# Single-residue swaps in a nanobody designed against a DUF6898 domain-containing protein

Target, a DUF6898 domain-containing protein from Alphaproteobacteria (possibly one domain of it): MEKSTEIEGVIVEFYRVGNAVKVSAVDTRTFLEVSIVASPHCSEQEMTDTVLRKLAYVQEKKLGQEKKLGQEKKRGQE

Starting binder, a 118-residue nanobody (VHH): QVQLVETGGGLVQAGGSLRLSCATSGFTGPILLAGWYRQAPGKERELVASILNNGVANYADSVKGRFTISRDNAKNTISLEMNSLKPDDTAVYYCNIRPQFQPSQDNWGQGTQVTVSS

A model of the two together, with the target as the first chain:
């Protein structure tokens, strides 16, 4: 089963790997890609929400790594 | 399995132009997303341009207005038109693609050297 959808510049793809569903989110502006492995019994919306949350988390960590250490934390967390 | 061959690099003066080409093979189905990256000595590889299967392109701020990415689906090639080149554009340039329903691969070609002088 191969299916895709697009949400705000992110393409979400669903495809089978063995006995599970792999769900990939690809940010079309940055090429950043994350994926999750889900049960075929999980709803499509739950899988989409989960992979998009993962993408947002990974994007946020990557942005923080590109800044110098401590720049955003200078407000009392030294 | 995806094979990537970059060509078109060379030595140019600042303000000059180059056109890079990327031949792709070793995959099935259409390309969802394609991109050009560059890596200067001692730096990480960075994305400079990307293009979606519907033709929508995105660019790094440092190259906007100077670089244009394009794709030819019939030939499975990706191109990068580079104008108004600056010494800071000096790098090895790499392409990569993400075919539909296939995760991105950590597989790169040899790249093509672009050197922008004085």
């Amino acid at each position: 089963m191969e299916k895709s959808t697009e949400i705000e510049g992110v393409i979400v793809e669903f495809y089978r790997v063995g006995n599970a569903v792999k769900v990939s989110a690809v940010d079309t502006r940055t090429f950043l890609e994350v994926s999750i492995v889900a049960s075929p019994h999980c709803s499509e919306q739950e899988m989409t929400d989960t992979v998009l949350r993962k993408l947002a988390y990974v994007q946020e960590k990557k942005l923080g790594q590109e800044k110098k250490l401590g720049q955003e934390k200078k407000r009392g967390q030294e | 399995q995806v094979q990537l061959v970059e060509t078109g690099g060379g030595l140019v003066q600042a303000g000059g132009s180059l056109r890079l080409s990327c031949a792709t093979s070793g995959f099935t189905g259409p390309i969802l997303l394609a991109g050009w990256y560059r890596q200067a000595p001692g730096k990480e590889r960075e994305l400079v341009a990307s293009i979606l299967n519907n033709g929508v392109a995105n660019y790094a701020d440092s190259v906007k207005g100077r670089f244009t990415i394009s794709r030819d689906n019939a030939k499975n090639t990706i191109s990068l038109e580079m104008n108004s080149l600056k010494p800071d554009d000096t790098a090895v340039y790499y392409c990569n693609i993400r075919p539909q329903f296939q995760p991105s691969q950590d597989n790169w070609g040899q790249g093509t050297q672009v050197t922008v002088s004085s």

The site lay mainly on the target's strands and loops, with hydrophobic Ile11, Tyr15, Val26 and Phe31 alongside acidic Glu2, Glu13 and Glu33. The nanobody met it with all three complementarity-determining regions (CDRs) and part of its framework. Residues are numbered sequentially along each chain, not by an antibody scheme.

All structures and binding effects here, however plausible, were computed and not measured. Each step made one swap in the parent sequence, meaning the best design up to that point.

## 1. Phe101Gly

Carrying Phe101Gly, the binder was predicted to bind less well than the parent sequence. In CDR3, the Phe101 ring had rested against the target's Glu2, Lys3, Ser4 and Glu13. Glycine kept the backbone hydrogen bond to Glu13 but lost the packing, which suggests that the side chain mattered in its own right. Added contact between binder Ser104 and target Glu33 did not compensate.

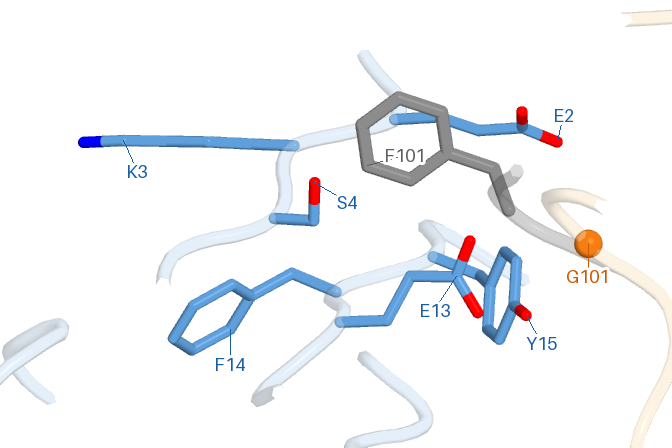
Phe101Gly near target Glu2, Lys3, Ser4 and Glu13, with the old side chain in gray, the new one in orange and target residues in blue. The close-ups each come from a single predicted structure, whose polar contacts are dashed; only those that persist from model to model count as bonds in the text.

## 2. Leu33Glu

Predicted affinity fell sharply after Leu33Glu. Leu33, in CDR1, had lain against the target's Thr28 and Phe31, and with glutamate the binder could not be placed with confidence. A carboxylate is costly to strip of water, and this largely nonpolar patch probably offered little in return.

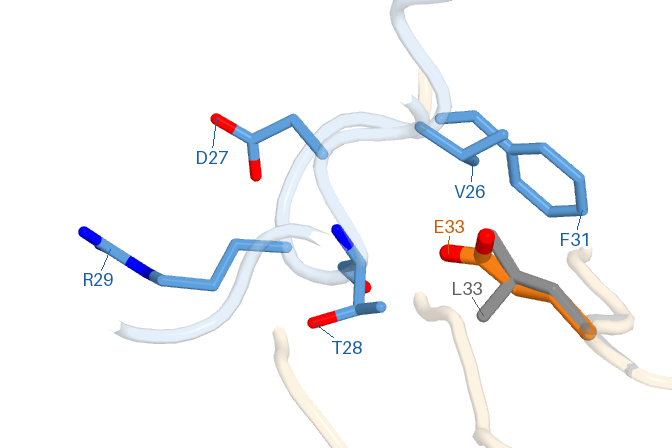
Leu33Glu, laid onto the parent's pose, near target Val26, Thr28 and Phe31.

## 3. Gln100Met

The binder with Gln100Met underperformed the parent sequence in predicted binding. Gln100, in CDR3, had only grazed target Glu13, and methionine made similarly faint contact with Glu13 and Tyr15. The pose shifted: binder Leu47 and Ser50 left target Phe31, and Leu52 left Thr28. Binder Tyr37, Leu47 and Asn96 found new contacts at target Thr28, Arg29 and Phe31, respectively. The rearrangement may account for the loss, though the local contacts do not explain why it occurred.

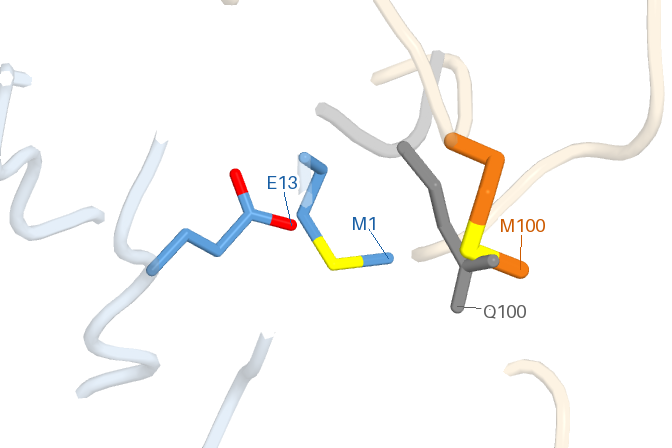
Gln100Met near target Met1 and Glu13.

## 4. Leu33Ile

What Leu33Ile did to predicted binding was leave it about as it was. Isoleucine kept the contact with target Phe31 and exchanged Thr28 for Val26. A hydrophobic side chain of the same size apparently served equally well despite its different branching. Leucine was retained.

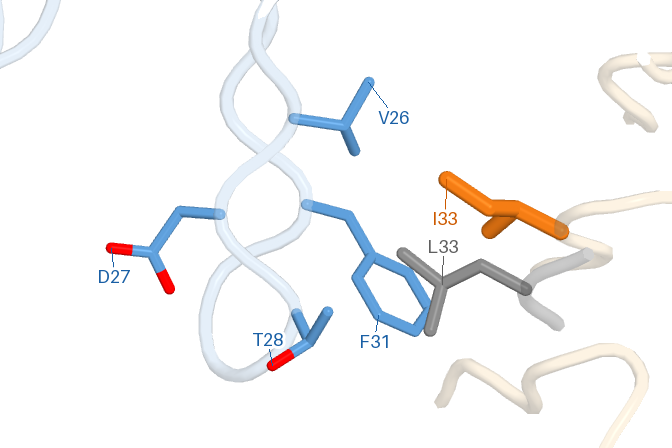
Leu33Ile near target Val26, Thr28 and Phe31.

## 5. Phe101Glu

Under Phe101Glu, modelled binding was much worse. No reliable bound arrangement emerged to compare with phenylalanine's packing and backbone hydrogen bond. The swap removed the ring and put a negative charge where target Glu2 and Glu13 had been neighbors. Repulsion may explain why it cost more than glycine did.

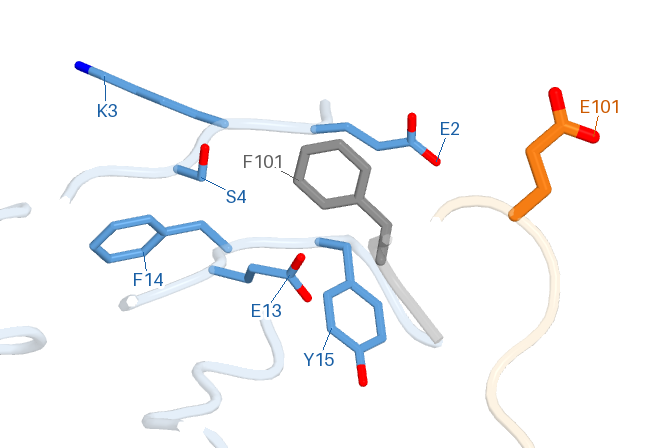
Phe101Glu, laid onto the parent's pose, near target Glu2, Lys3, Ser4 and Glu13.

## 6. Ser104Arg

As far as predicted binding went, Ser104Arg was beneficial. Ser104, in CDR3, had formed a hydrogen bond with target Glu33. Arginine instead lay against target Phe31 and hydrogen-bonded to its backbone. Its long side chain offers both a packing surface and hydrogen-bond donors, which plausibly outweighed the lost serine bond. This variant became the parent sequence.

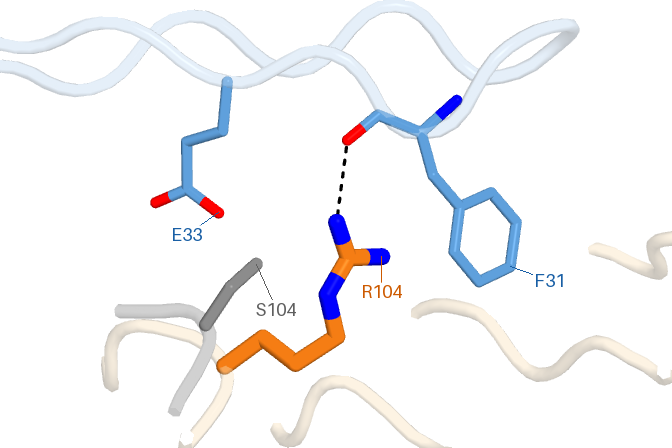
Ser104Arg near target Phe31 and Glu33.

## 7. Leu33Asn

With Leu33Asn, the binder was severely impaired in predicted binding. Where leucine had met target Thr28 and Phe31, asparagine yielded no dependable model of the complex. Because asparagine is uncharged and close to leucine in size, polarity itself appeared to be the problem, consistent with the glutamate and isoleucine results.

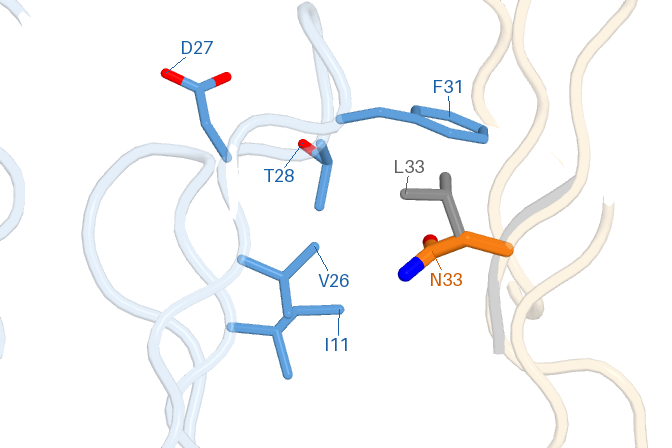
Leu33Asn, laid onto the parent's pose, near target Val26, Thr28 and Phe31.

## 8. Ala57Thr

Computed affinity was essentially unchanged after Ala57Thr. Neither residue at this CDR2 position made lasting contact with the target, which probably explains the tolerance. Elsewhere, binder Leu33 and Ser50 lost their contacts with target Thr28, and Tyr37 lost contact with Phe31, at no evident cost. Alanine was kept.

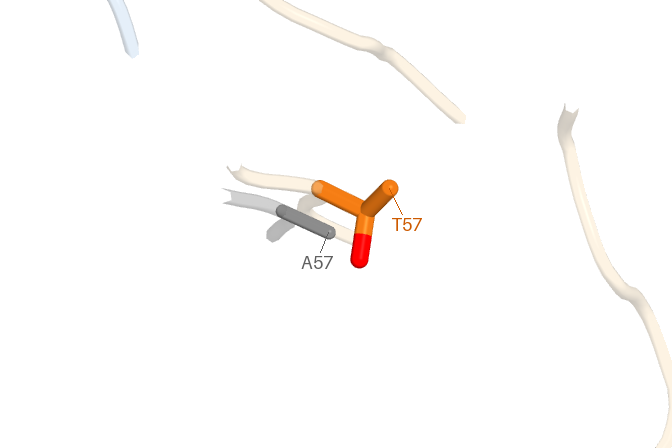
Ala57Thr, with no target residue close enough to be drawn.

## 9. Asn58Tyr

The Asn58Tyr variant roughly matched the parent sequence in predicted binding. Both side chains at this CDR2 position leaned against target Arg29. An aromatic ring can interact favorably with arginine, but tyrosine gained no new partner and gave no apparent advantage. Asparagine stayed.

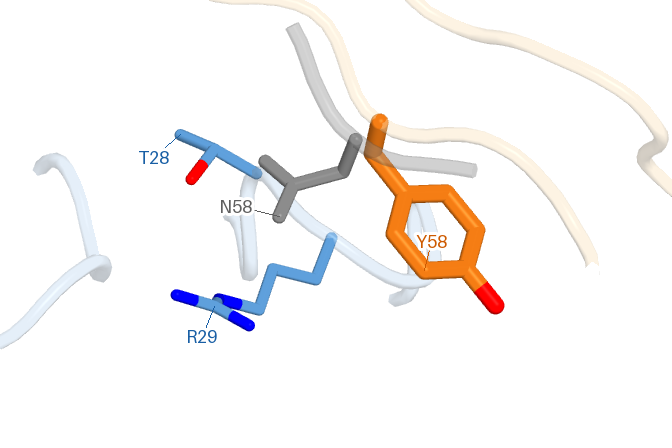
Asn58Tyr near target Thr28 and Arg29.

## 10. Gly29Arg

The predicted effect of Gly29Arg was to strengthen binding. Binder Gly29, in CDR1, had made no persistent contact, whereas arginine reached target Glu2 and formed a salt bridge. Around target Phe31, binder Arg98 gained packing, Ser50 lost it, and Arg104 lost its hydrogen bond to the backbone. The new charge pair was the likeliest source of the gain. This variant, which also carried Arg104, became the parent sequence.

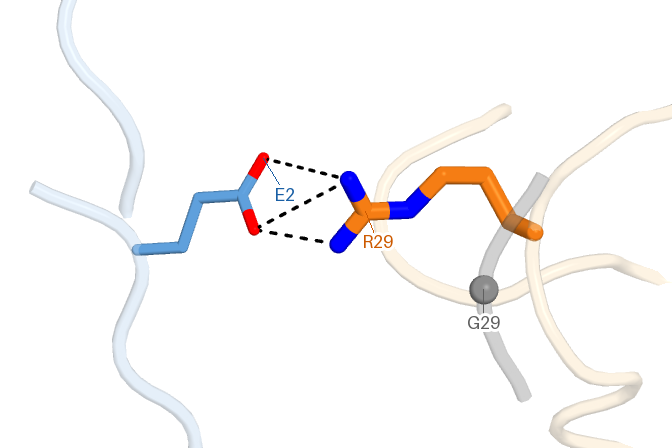
Gly29Arg near target Glu2.

## 11. Arg29Lys

Under Arg29Lys in the binder, modelled binding was largely unaffected. Lysine preserved the salt bridge to target Glu2, although binder Arg104 no longer lay against target Phe31. The position seemed to need a long, positively charged side chain rather than arginine specifically. Arginine was retained.

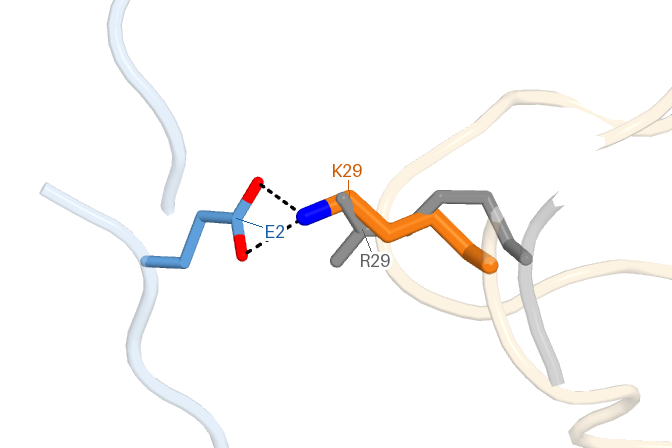
The binder's Arg29Lys near target Glu2.

## 12. Arg98His

For predicted binding, Arg98His was detrimental. Arg98, in CDR3, had formed salt bridges with target Glu13 and Glu33 and rested against Phe31. Histidine, shorter and mostly neutral, only brushed the glutamates, and losing the salt bridges probably caused the decline. Binder Arg104 also left Phe31. New contacts from binder Ser50 to Phe31 and from Asn58 to the backbone of target Arg29 did not make up the difference.

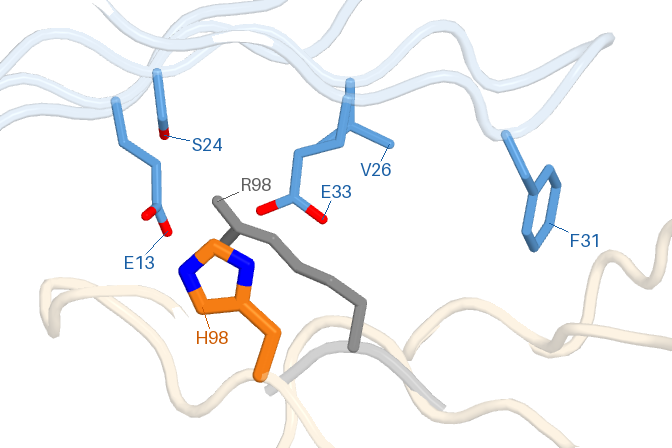
Arg98His near target Glu13, Phe31 and Glu33.

## 13. Ser50Arg

Carrying Ser50Arg, the binder was about level with the parent sequence in predicted binding. Ser50, in CDR2, had hydrogen-bonded to the backbone of target Thr28. Arginine bonded to the backbone of Phe31 instead and lay against that residue. The pose shifted, bringing binder Leu52, Val56 and Asn58 onto Phe31, while Leu32, Leu33 and Leu47 left target Ile11, Thr28 and Thr30, respectively. Gains and losses apparently balanced, and serine was kept.

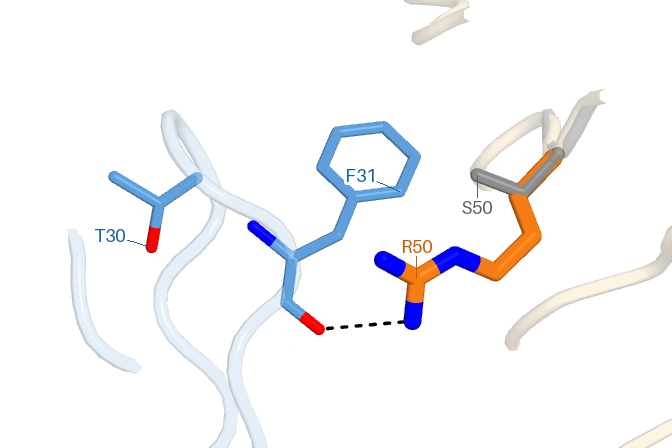
Ser50Arg near target Thr30 and Phe31, with the old binder laid onto the new pose.

## 14. Phe101Arg

Predicted affinity dropped steeply after Phe101Arg. In this parent sequence, Phe101 contacted target Glu2, Lys3, Glu13 and Tyr15. Arginine formed a salt bridge with Glu2, still touched the others and kept the backbone hydrogen bond to Glu13. However, the pose shifted: binder Leu33 and Ser50 lost target Thr28, and Leu47 lost Thr30, while Asn58 gained Phe31.

The local contacts alone do not explain so large a drop. Taken with glycine and glutamate, the result suggests that the uncharged ring helped seat the whole binder.

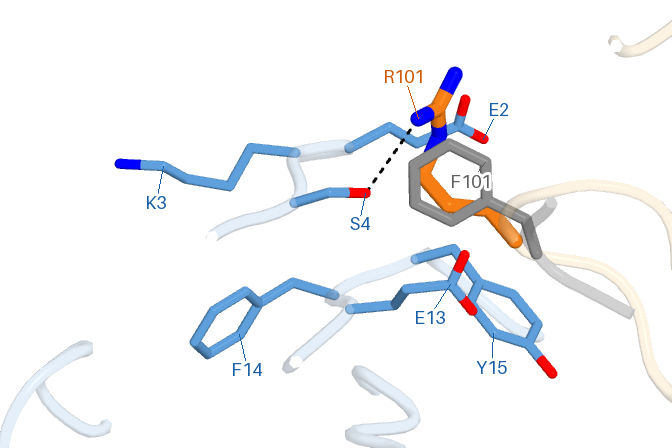
Phe101Arg near target Glu2, Lys3, Glu13 and Tyr15.

## 15. Ala34Val

The binder with Ala34Val fell short of the parent sequence in predicted binding. Ala34, in CDR1, had made marginal contact with target Phe31, and valine made none consistently. The contacts say little about the cause, but the added bulk may have disturbed the nanobody's own packing.

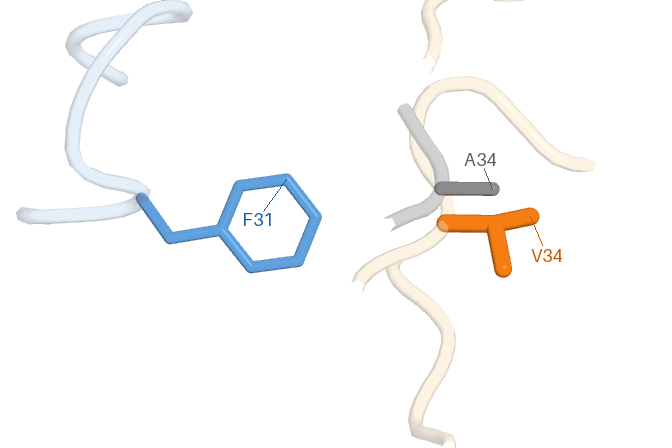
Ala34Val near target Phe31.

## 16. Gln100Arg

Gln100Arg left predicted binding much as it was. In place of glutamine's glancing contact with target Glu13, arginine formed a salt bridge to it and a hydrogen bond to target Ser4. Binder Arg98 already paired with Glu13, so another positive charge may have added little. With methionine predicted to be worse, the position appeared to prefer a polar residue. Glutamine was retained.

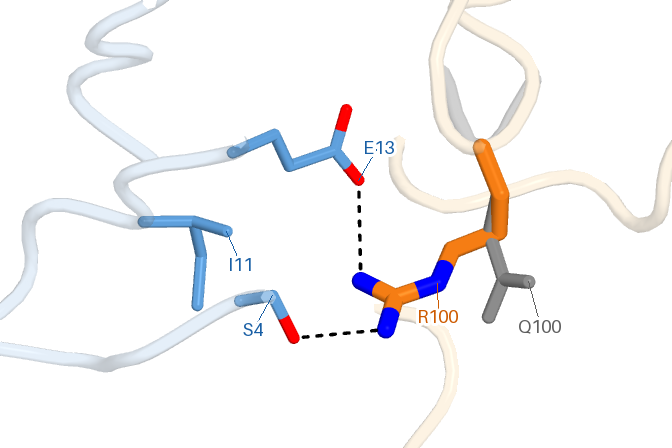
Gln100Arg near target Ser4, Ile11 and Glu13.

## 17. Ala34Trp

Under Ala34Trp, computed binding was worse. Despite its size, tryptophan made no stable target contact to replace alanine's light touch on Phe31. Binder Arg98 and Arg104 both lost their packing against that target residue, while Ser50 regained it. As with valine, the result was consistent with there being little room at this position.

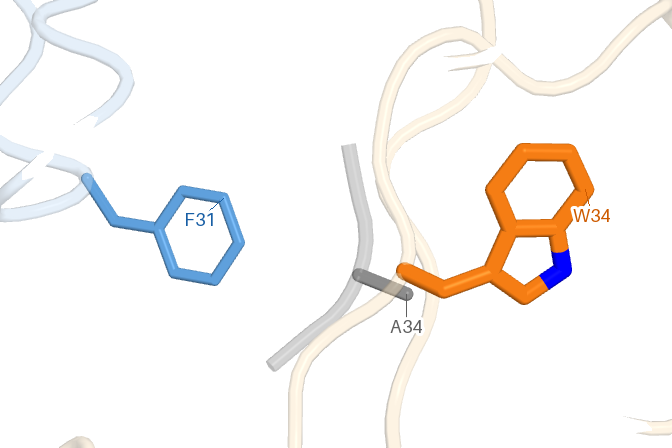
Ala34Trp near target Phe31.

## 18. Ser50Lys

In terms of predicted binding, Ser50Lys was neutral. Lysine gave up serine's hydrogen bond to the backbone of target Thr28 and lay against Phe31. The pose shifted much as it had with arginine, and binder Leu32, Leu33 and Leu47 lost the same contacts. Binder Leu52 and Asn58 moved onto Phe31, and Asn58 also hydrogen-bonded to the backbone of target Arg29. Long basic residues here seemed to give a different but comparable fit. Serine stayed.

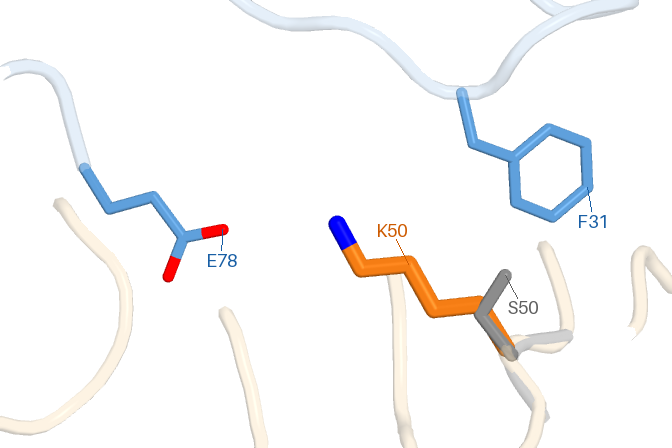
Ser50Lys near target Phe31 and Glu78, with the old binder laid onto the new pose.

## 19. Arg98Gly

Carrying Arg98Gly, the binder was greatly impaired in predicted binding. Glycine removed the side chain that had bridged target Glu13 and Glu33 and touched Phe31, and no trustworthy pose was obtained. Alongside the milder loss with histidine, this suggested that Arg98 anchored the interface through both charge and bulk. Glycine may also have loosened CDR3.

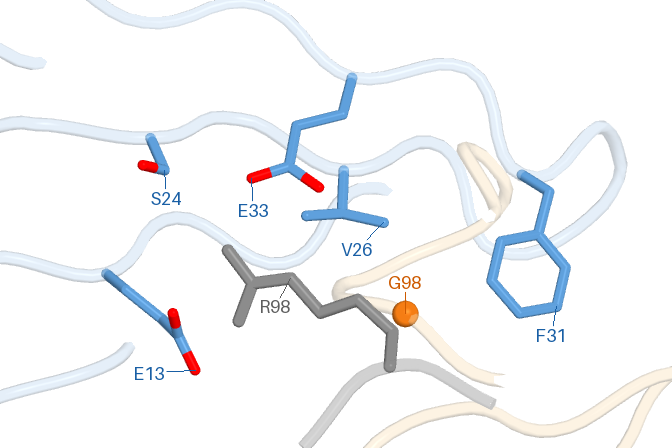
Arg98Gly, laid onto the parent's pose, near target Glu13, Phe31 and Glu33.

## The best design and what the predictions favor

The best design was the one from step 10, carrying Ser104Arg and Gly29Arg. It was predicted to bind far better than the starting nanobody, with moderate confidence in the modelled interface.

Final sequence: QVQLVETGGGLVQAGGSLRLSCATSGFTRPILLAGWYRQAPGKERELVASILNNGVANYADSVKGRFTISRDNAKNTISLEMNSLKPDDTAVYYCNIRPQFQPRQDNWGQGTQVTVSS

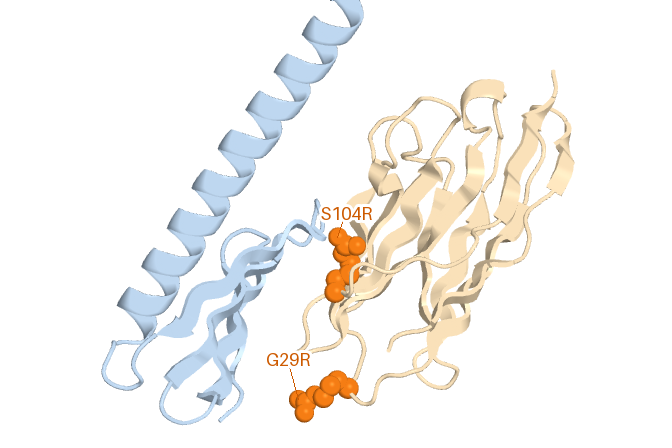
The whole final complex, with the target in pale blue, the binder in pale orange and the side chains that differ from the start as orange spheres.

The predictions favored a binder that combined nonpolar packing with well-placed positive charges. Three binder positions appeared to carry the interface. Position 33 needed a hydrophobic residue, leucine or isoleucine, against target Phe31. Position 98 did best with arginine spanning target Glu13 and Glu33. Position 101 did best with phenylalanine against target Glu2, Lys3, Glu13 and Tyr15. Predicted binding improved further with arginine at binder position 104, beside target Phe31, and with a basic residue at position 29, where arginine and lysine paired equally well with target Glu2.

The predictions argued against polar residues at binder position 33, shorter side chains at 98, methionine at 100, and residues bulkier than alanine at 34. Removing the ring at 101 was unfavorable, especially when either charge replaced it. Positions 50, 57 and 58 tolerated the swaps tried without benefit. Positive charge was therefore favored only at particular positions: new salt bridges from 100 and 101 brought no predicted gain, whereas the one from 29 reached the target without giving up an existing side chain.